Target, a recombinase from Spirochaetota: MKICSVASMPSAREKALKAFQRLRRYQCSDGNGIVRCISCGVSIEAKRCDGGHYEGRSNRATELENDNVWGQCKRCNGPLGGNTIAYRNRLIARIGLDRVERVEHMALAYRGDESALQLLSEVDAHRVKTKRTNKEYEQLAKAYTVLANQLAKEKCID

Starting binder, a nanobody (VHH): QVQLVESGGGLVQAGGSLRLSCAASRRGFFLMSMAWFRQAPGKEREFVAKILNVLDTTTYGDSVKGRFTISRDKGKNTVYLQMDSLKPEDTAVYYCAARNVEYTSVSSKTFAYWGQGTQVTVSS

Modelled complex:
């Protein structure tokens, strides 16, 4: 019994990630729908760029963190492997060292680093220790989609 | 960084009404939900009401259901708590709280941002 109906329904998590990355691209854009790549600074249309994760998207503690996902050109996100050094430098310039370190500590704590866990606020530690439910992912996906659609209309993106 | 500023607290007679406001400054952050908590002297902080910003879904604590209404101003980052049929037991410092993620839980530990609080006193 092998039915290759491969295109199974996306998981609730994948729906939320896709919606969040779309929202982040639009939030990163100016009034004309143009994003400056977080890594290299090149100007890109929001609908043509990626929502690139600084800490990798497999890390569930940081997967839906605003400070972890920014507009990124496809070259930096793909062939340049995320262009992480440039990402970090420009992210620090944009949001400050403390907020970047918060994201890094959350990612490390999720991977089992106890010293990083001790540096987190109670709220962030709770995020690291608590898996999202499918119901929570579904609610997030709906909210992100509504917000992205509103921004797209405001900025004439779609 | 998000700043939450409450207003509208005061002294009111039992059976009366008050409307609290909470204004949020959103600098580079999206707030997924906003909530009200309260804390009476010597008691633990208690969940009062929550609204999910873009979906406008509301949740209420059992002790206030039917008497309090949470709402928000579309187009502004302002949340309101309409408190009707107030009782002396409603006397507390009321705190506005917010988070940029969503949880089924309404534990105060899930809210990252907090206002300074506003006093509500309900006299007999």

The site was mostly helical, with a largely nonpolar stretch (target L140, A143, Y144, V146 and L147) and a more polar region around E122, H126, R127 and E136. At the start, binder F30 and M32 (CDR1), V54 (CDR2) and E102 (CDR3) covered the nonpolar stretch. Further along CDR3, Y103 lay against target H126 and R127, T104 hydrogen-bonded to E136, K109 formed a salt bridge with E122, and A112 touched V123.

Numbering is sequential along each chain and follows no antibody scheme. All structures were computed, and every statement about binding rests on a predicted score for the interface, with nothing measured. Each mutant was made from, and compared with, the current lead, initially the starting binder.

T104Y, in CDR3, ranked far worse. The threonine had held target E136 through both backbone and side-chain hydrogen bonds, whereas the tyrosine mutant could not be placed reliably on the target. A large ring probably could not fit where the short hydroxyl side chain had sat.

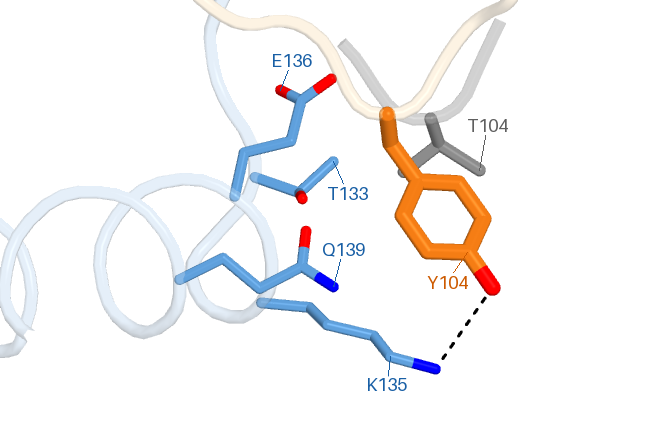
Binder edit T104Y near target T133, K135, E136 and Q139, with the old side chain in gray, the new one in orange and target residues in blue. Throughout, dashed lines are the polar contacts of just the one model drawn; the text follows the consensus of the predictions, so the two can differ.

With T110F, also in CDR3, predicted binding was much weaker. T110 had only grazed target V123 and H126, and the mutant gave no trustworthy binding geometry. Light contact may not have meant room for a phenyl ring.

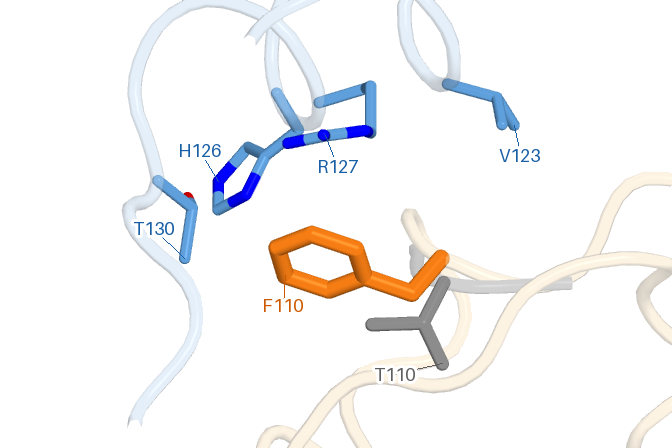
Binder edit T110F with target V123, H126, R127 and T130.

N100D was superior by the score and became the current lead. This CDR3 asparagine had made no stable contact, but the similarly sized aspartate formed a salt bridge with target R127, apparently outweighing the like charge of nearby target E65. The loop's other contacts changed too: binder V101 met R127, E102 gained a backbone hydrogen bond to R132, and Y103 exchanged H126 for T130, while A112 left V123.

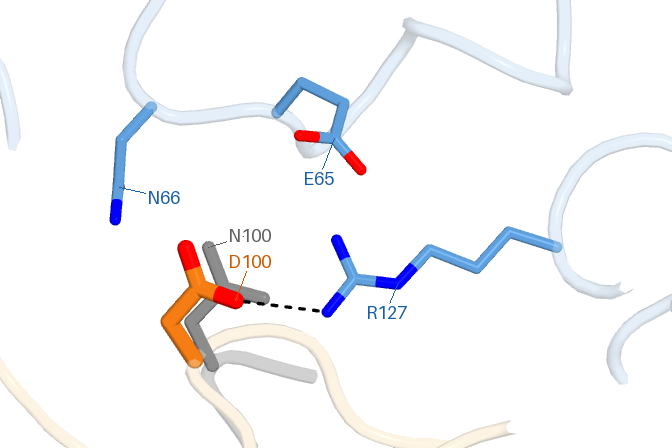
Binder edit N100D with target E65, N66 and R127.

D100V+E102Q was computed to be highly unfavorable. Two CDR3 negative charges disappeared, including the partner of target R127, and no dependable model of the complex emerged. Losing the salt bridge was a plausible cause, but its effect could not be separated from the edit at 102, which had contacted target R132 and L140.

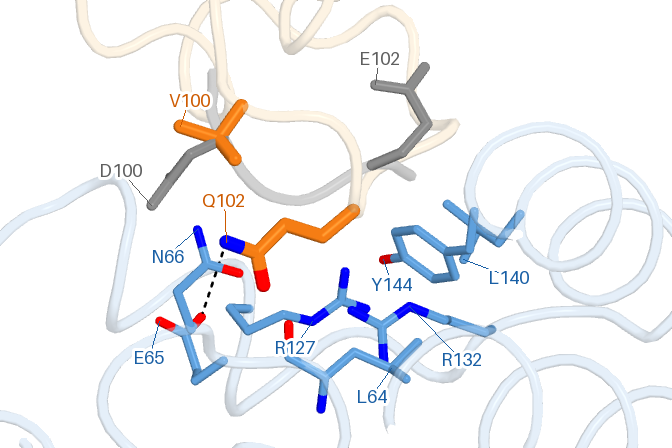
Binder edits D100V+E102Q with target E65, N66, R127, R132, L140 and Y144.

T104D ranked worse. Aspartate kept the backbone hydrogen bond to target E136 and added contacts with T133 and K135, but it replaced threonine's side-chain bond to E136 with a negative charge beside that glutamate. Binder D100 also lost its salt bridge. The repulsion and lost bonds probably cost more than the new contacts returned.

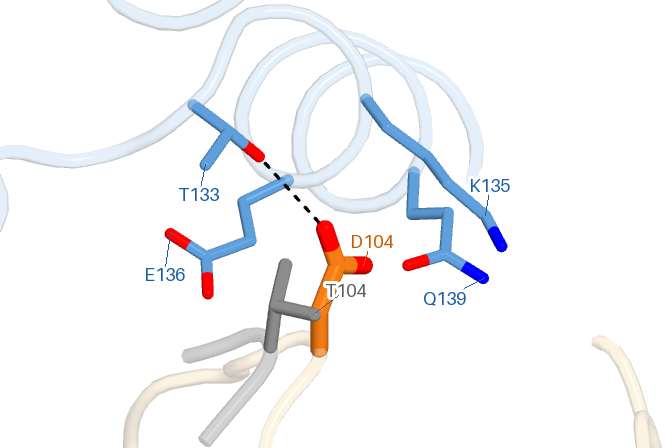
Binder edit T104D with target T133, K135, E136 and Q139.

For D100I+Y103F, predicted binding was far weaker. Isoleucine removed the charge that paired with target R127, and phenylalanine removed the hydroxyl from a ring that had rested on target R127, T130 and R132. The mutant's placement was uncertain, and neither edit could be blamed alone.

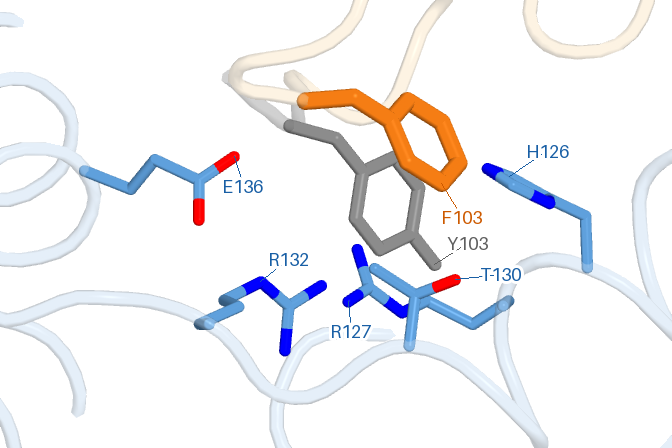
Binder edit Y103F with target H126, R127, T130, R132 and E136.

D100S was inferior by the score. Serine only brushed target N66 and could not replace the salt bridge to R127. Binder V101 and E102 also lost their contacts with target R127 and R132, and extra packing by binder M32 and Y103 did not compensate. Being small and polar seemed insufficient at 100.

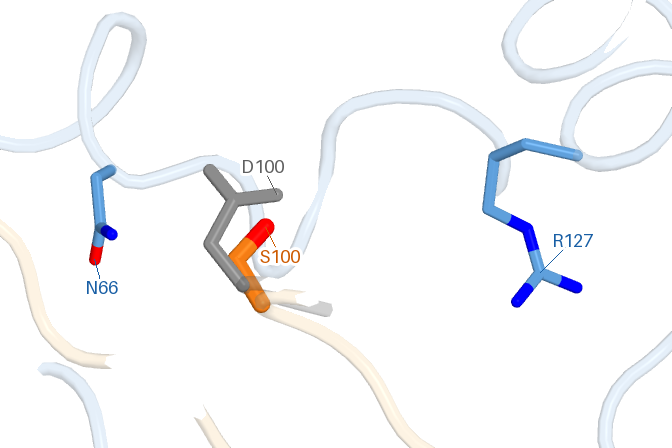
Binder edit D100S with target N66 and R127.

D100F+S105D was computed to be unfavorable. Neither new residue made a lasting contact, so the salt bridge to target R127 went unreplaced. An aspartate further along CDR3 apparently could not stand in for the one at 100, although the two edits' effects were not separated.

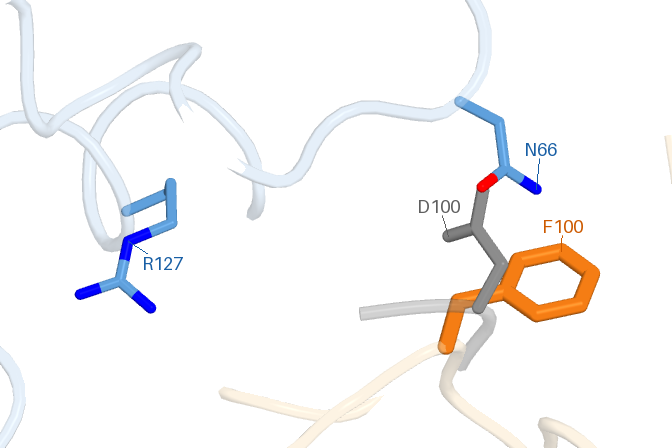
Binder edit D100F with target N66 and R127.

D100Q ranked far worse. Like serine, the neutral glutamine gave up the salt bridge and scarcely reached target N66, while binder V101, E102 and Y103 lost contacts with target R127, R132 and T130, respectively. This again suggested a preference for aspartate, though the contacts did not clearly explain why glutamine cost more than serine.

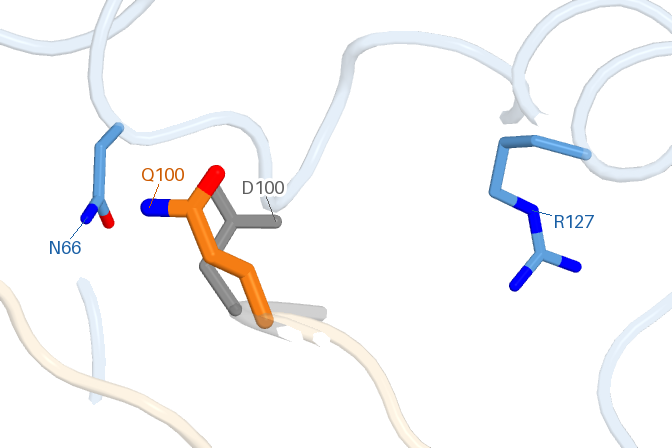
Binder edit D100Q with target N66 and R127.

Predicted binding was weaker with S107F. Neither side chain at this CDR3 position engaged the target consistently, yet binder E102 lost its backbone bond to target R132 and Y103 came away from T130. The bulky ring may have acted indirectly, by altering the loop's shape.

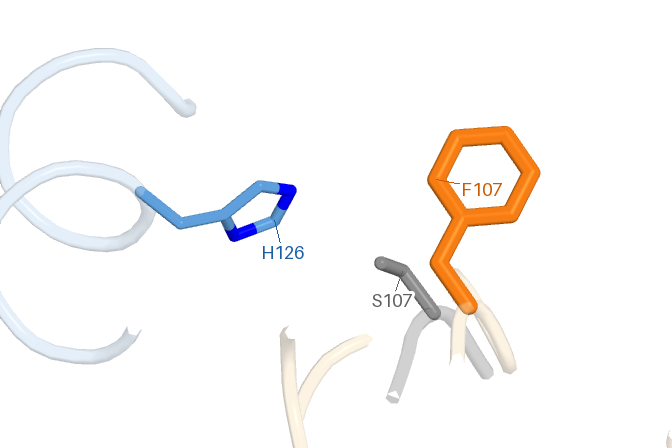
Binder edit S107F with target H126.

T110E was far inferior by the score. Glutamate lay against target H126, as threonine did in the current lead, but the bridge from binder D100 to target R127 broke. Binder R99 gained a salt bridge with target E65 while approaching the like charge of target R102. The longer, charged side chain seemed to have disturbed the surrounding charge pairs.

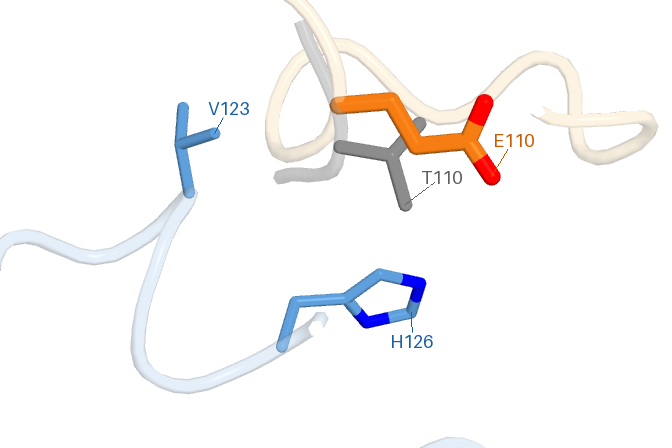
Binder edit T110E with target V123 and H126.

L52I+D56G, both in CDR2, ranked better, and the pair joined N100D in the current lead. Isoleucine, which branches closer to the backbone, packed against target Q139, where leucine had made no stable contact. Position 56 had no regular partner before or after, and binder E102 lost its backbone bond to target R132. The new packing may have helped, but so may glycine's flexibility or the removal of a charge.

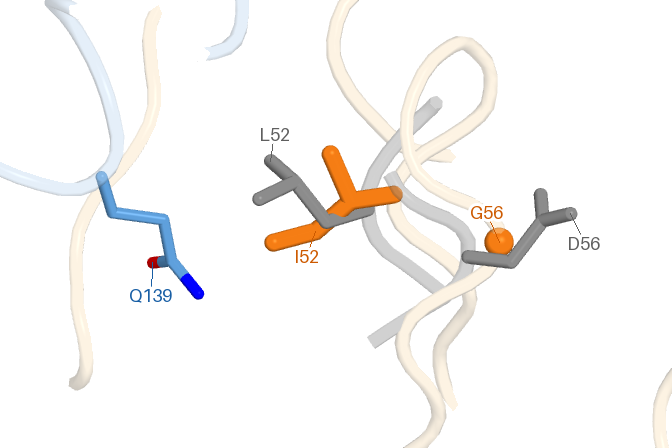
Binder edits L52I+D56G with target Q139.

D100R+S105V was computed to be strongly unfavorable. Arginine traded the salt bridge with target R127 for one with D67, but sat near the positive charges of target R99 and R102. Binder position 105 only skimmed target E136 in either form, and I52 lost its contact with Q139. Charge reversal was the likelier cause, although it was not tested alone.

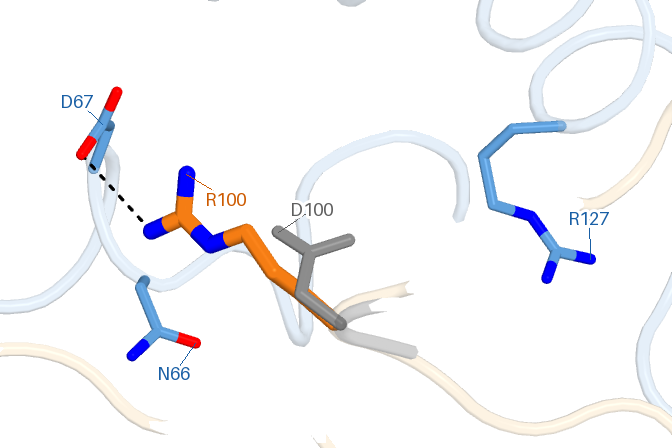
Binder edit D100R with target N66, D67 and R127.

V106T, in CDR3, gave weaker predicted binding. Neither residue made a persistent target contact, but binder D100 lost its salt bridge, and Y103 and K109 lost packing against target T130 and H126. Replacing a methyl with a hydroxyl may have unsettled the loop from within.

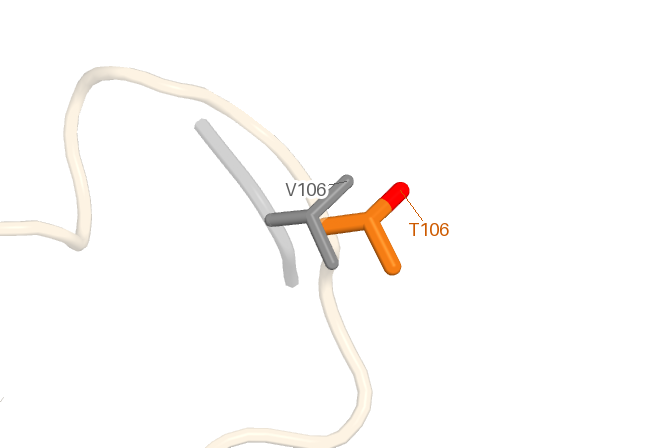
Binder edit V106T, with no target residue close enough to be drawn.

E102G was far superior by the score and was carried into the current lead. Glutamate had rested against the nonpolar target L140; glycine instead made a backbone hydrogen bond to R132, and the binder shifted on the site. Binder L31 now packed against target L147 and V101 against Y144, which M32 left. Binder D100 gave up its salt bridge and its closeness to target E65 for a hydrogen bond to N66. Removing a charged side chain from a nonpolar surface, and freeing the backbone, probably let CDR3 settle into a better fit.

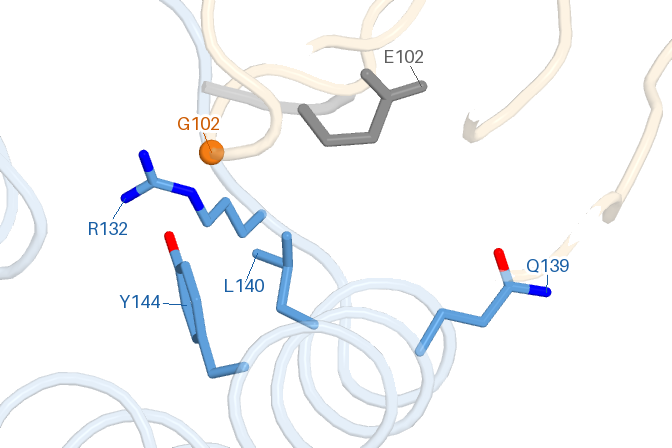
Binder edit E102G with target R132, Q139, L140 and Y144.

Y103F alone ranked far worse. In the current lead, the tyrosine hydrogen-bonded to target E65 and lay against R127. Phenylalanine still packed, against H126 and R127, but could not make that bond. The binder moved, losing the contacts of D100, V101 and G102 with target N66, Y144 and R132, which suggested that the hydroxyl helped anchor the whole arrangement.

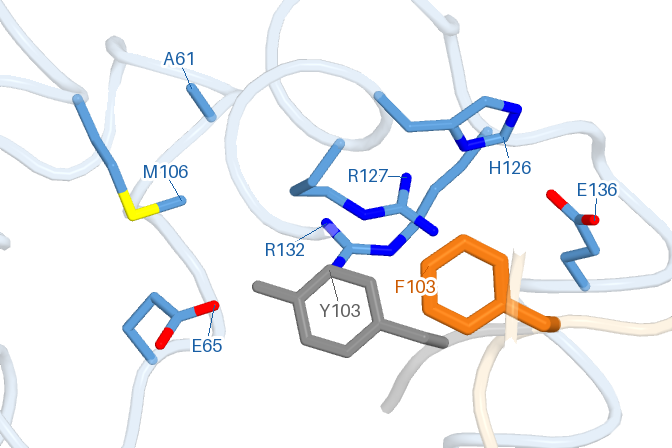
Binder edit Y103F with target residues including E65, H126, R127 and R132.

With T57A+G102L, predicted binding was much weaker. T57, in CDR2, had made only glancing contact with target Q139, and alanine made none that lasted. Leucine at 102 packed against target Q139 and L140 in place of glycine's backbone bond to R132. The binder shifted, regaining several contacts of the starting design while losing those of L31, I52 and D100 with target L147, Q139 and N66. Bulk at 102 probably blocked the fit that glycine allowed, though T57A may have contributed.

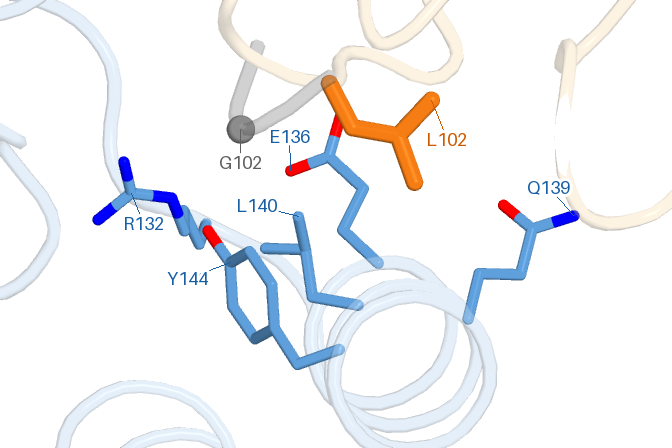
Binder edit G102L with target R132, E136, Q139, L140 and Y144.

The best design overall carried L52I+D56G+N100D+E102G. It ranked far better than the start, and its interface was predicted with confidence.

Final binder: QVQLVESGGGLVQAGGSLRLSCAASRRGFFLMSMAWFRQAPGKEREFVAKIINVLGTTTYGDSVKGRFTISRDKGKNTVYLQMDSLKPEDTAVYYCAARDVGYTSVSSKTFAYWGQGTQVTVSS

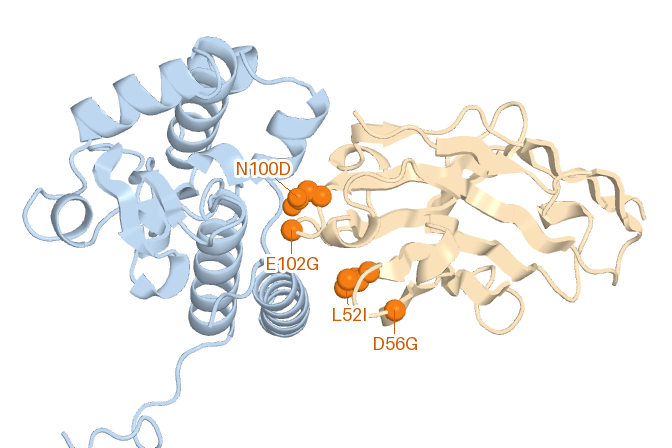
The whole final complex, with the target in pale blue, the binder in pale orange and the side chains that differ from the start as orange spheres.

Against this target, the predictions favored nonpolar packing along the helix from Q139 to L147, combined with a hydrogen-bonded CDR3. Aliphatic binder residues supplied the packing: L31 on target L147, I52 on Q139, V54 on A143, V146 and L147, L55 on K142 and A143, and V101 on Y144. The support for I52 came only together with G56.

In CDR3, the predictions favored aspartate at 100, bonded to target R127 or, in the final arrangement, N66; glycine at 102, with its backbone bonded to R132; tyrosine at 103, with its hydroxyl on E65 and its ring on R127; and threonine at 104 beside E136. Binder S107, K109 and T110 completed the interface at target H126, with T110 also holding R127. The predictions argued against replacing binder D100, restoring a large side chain at 102, removing the hydroxyl at 103, or putting aromatic or acidic residues at 104 or 110. They also disfavored V106T and S107F, so even CDR3 positions without a stable target contact called for care.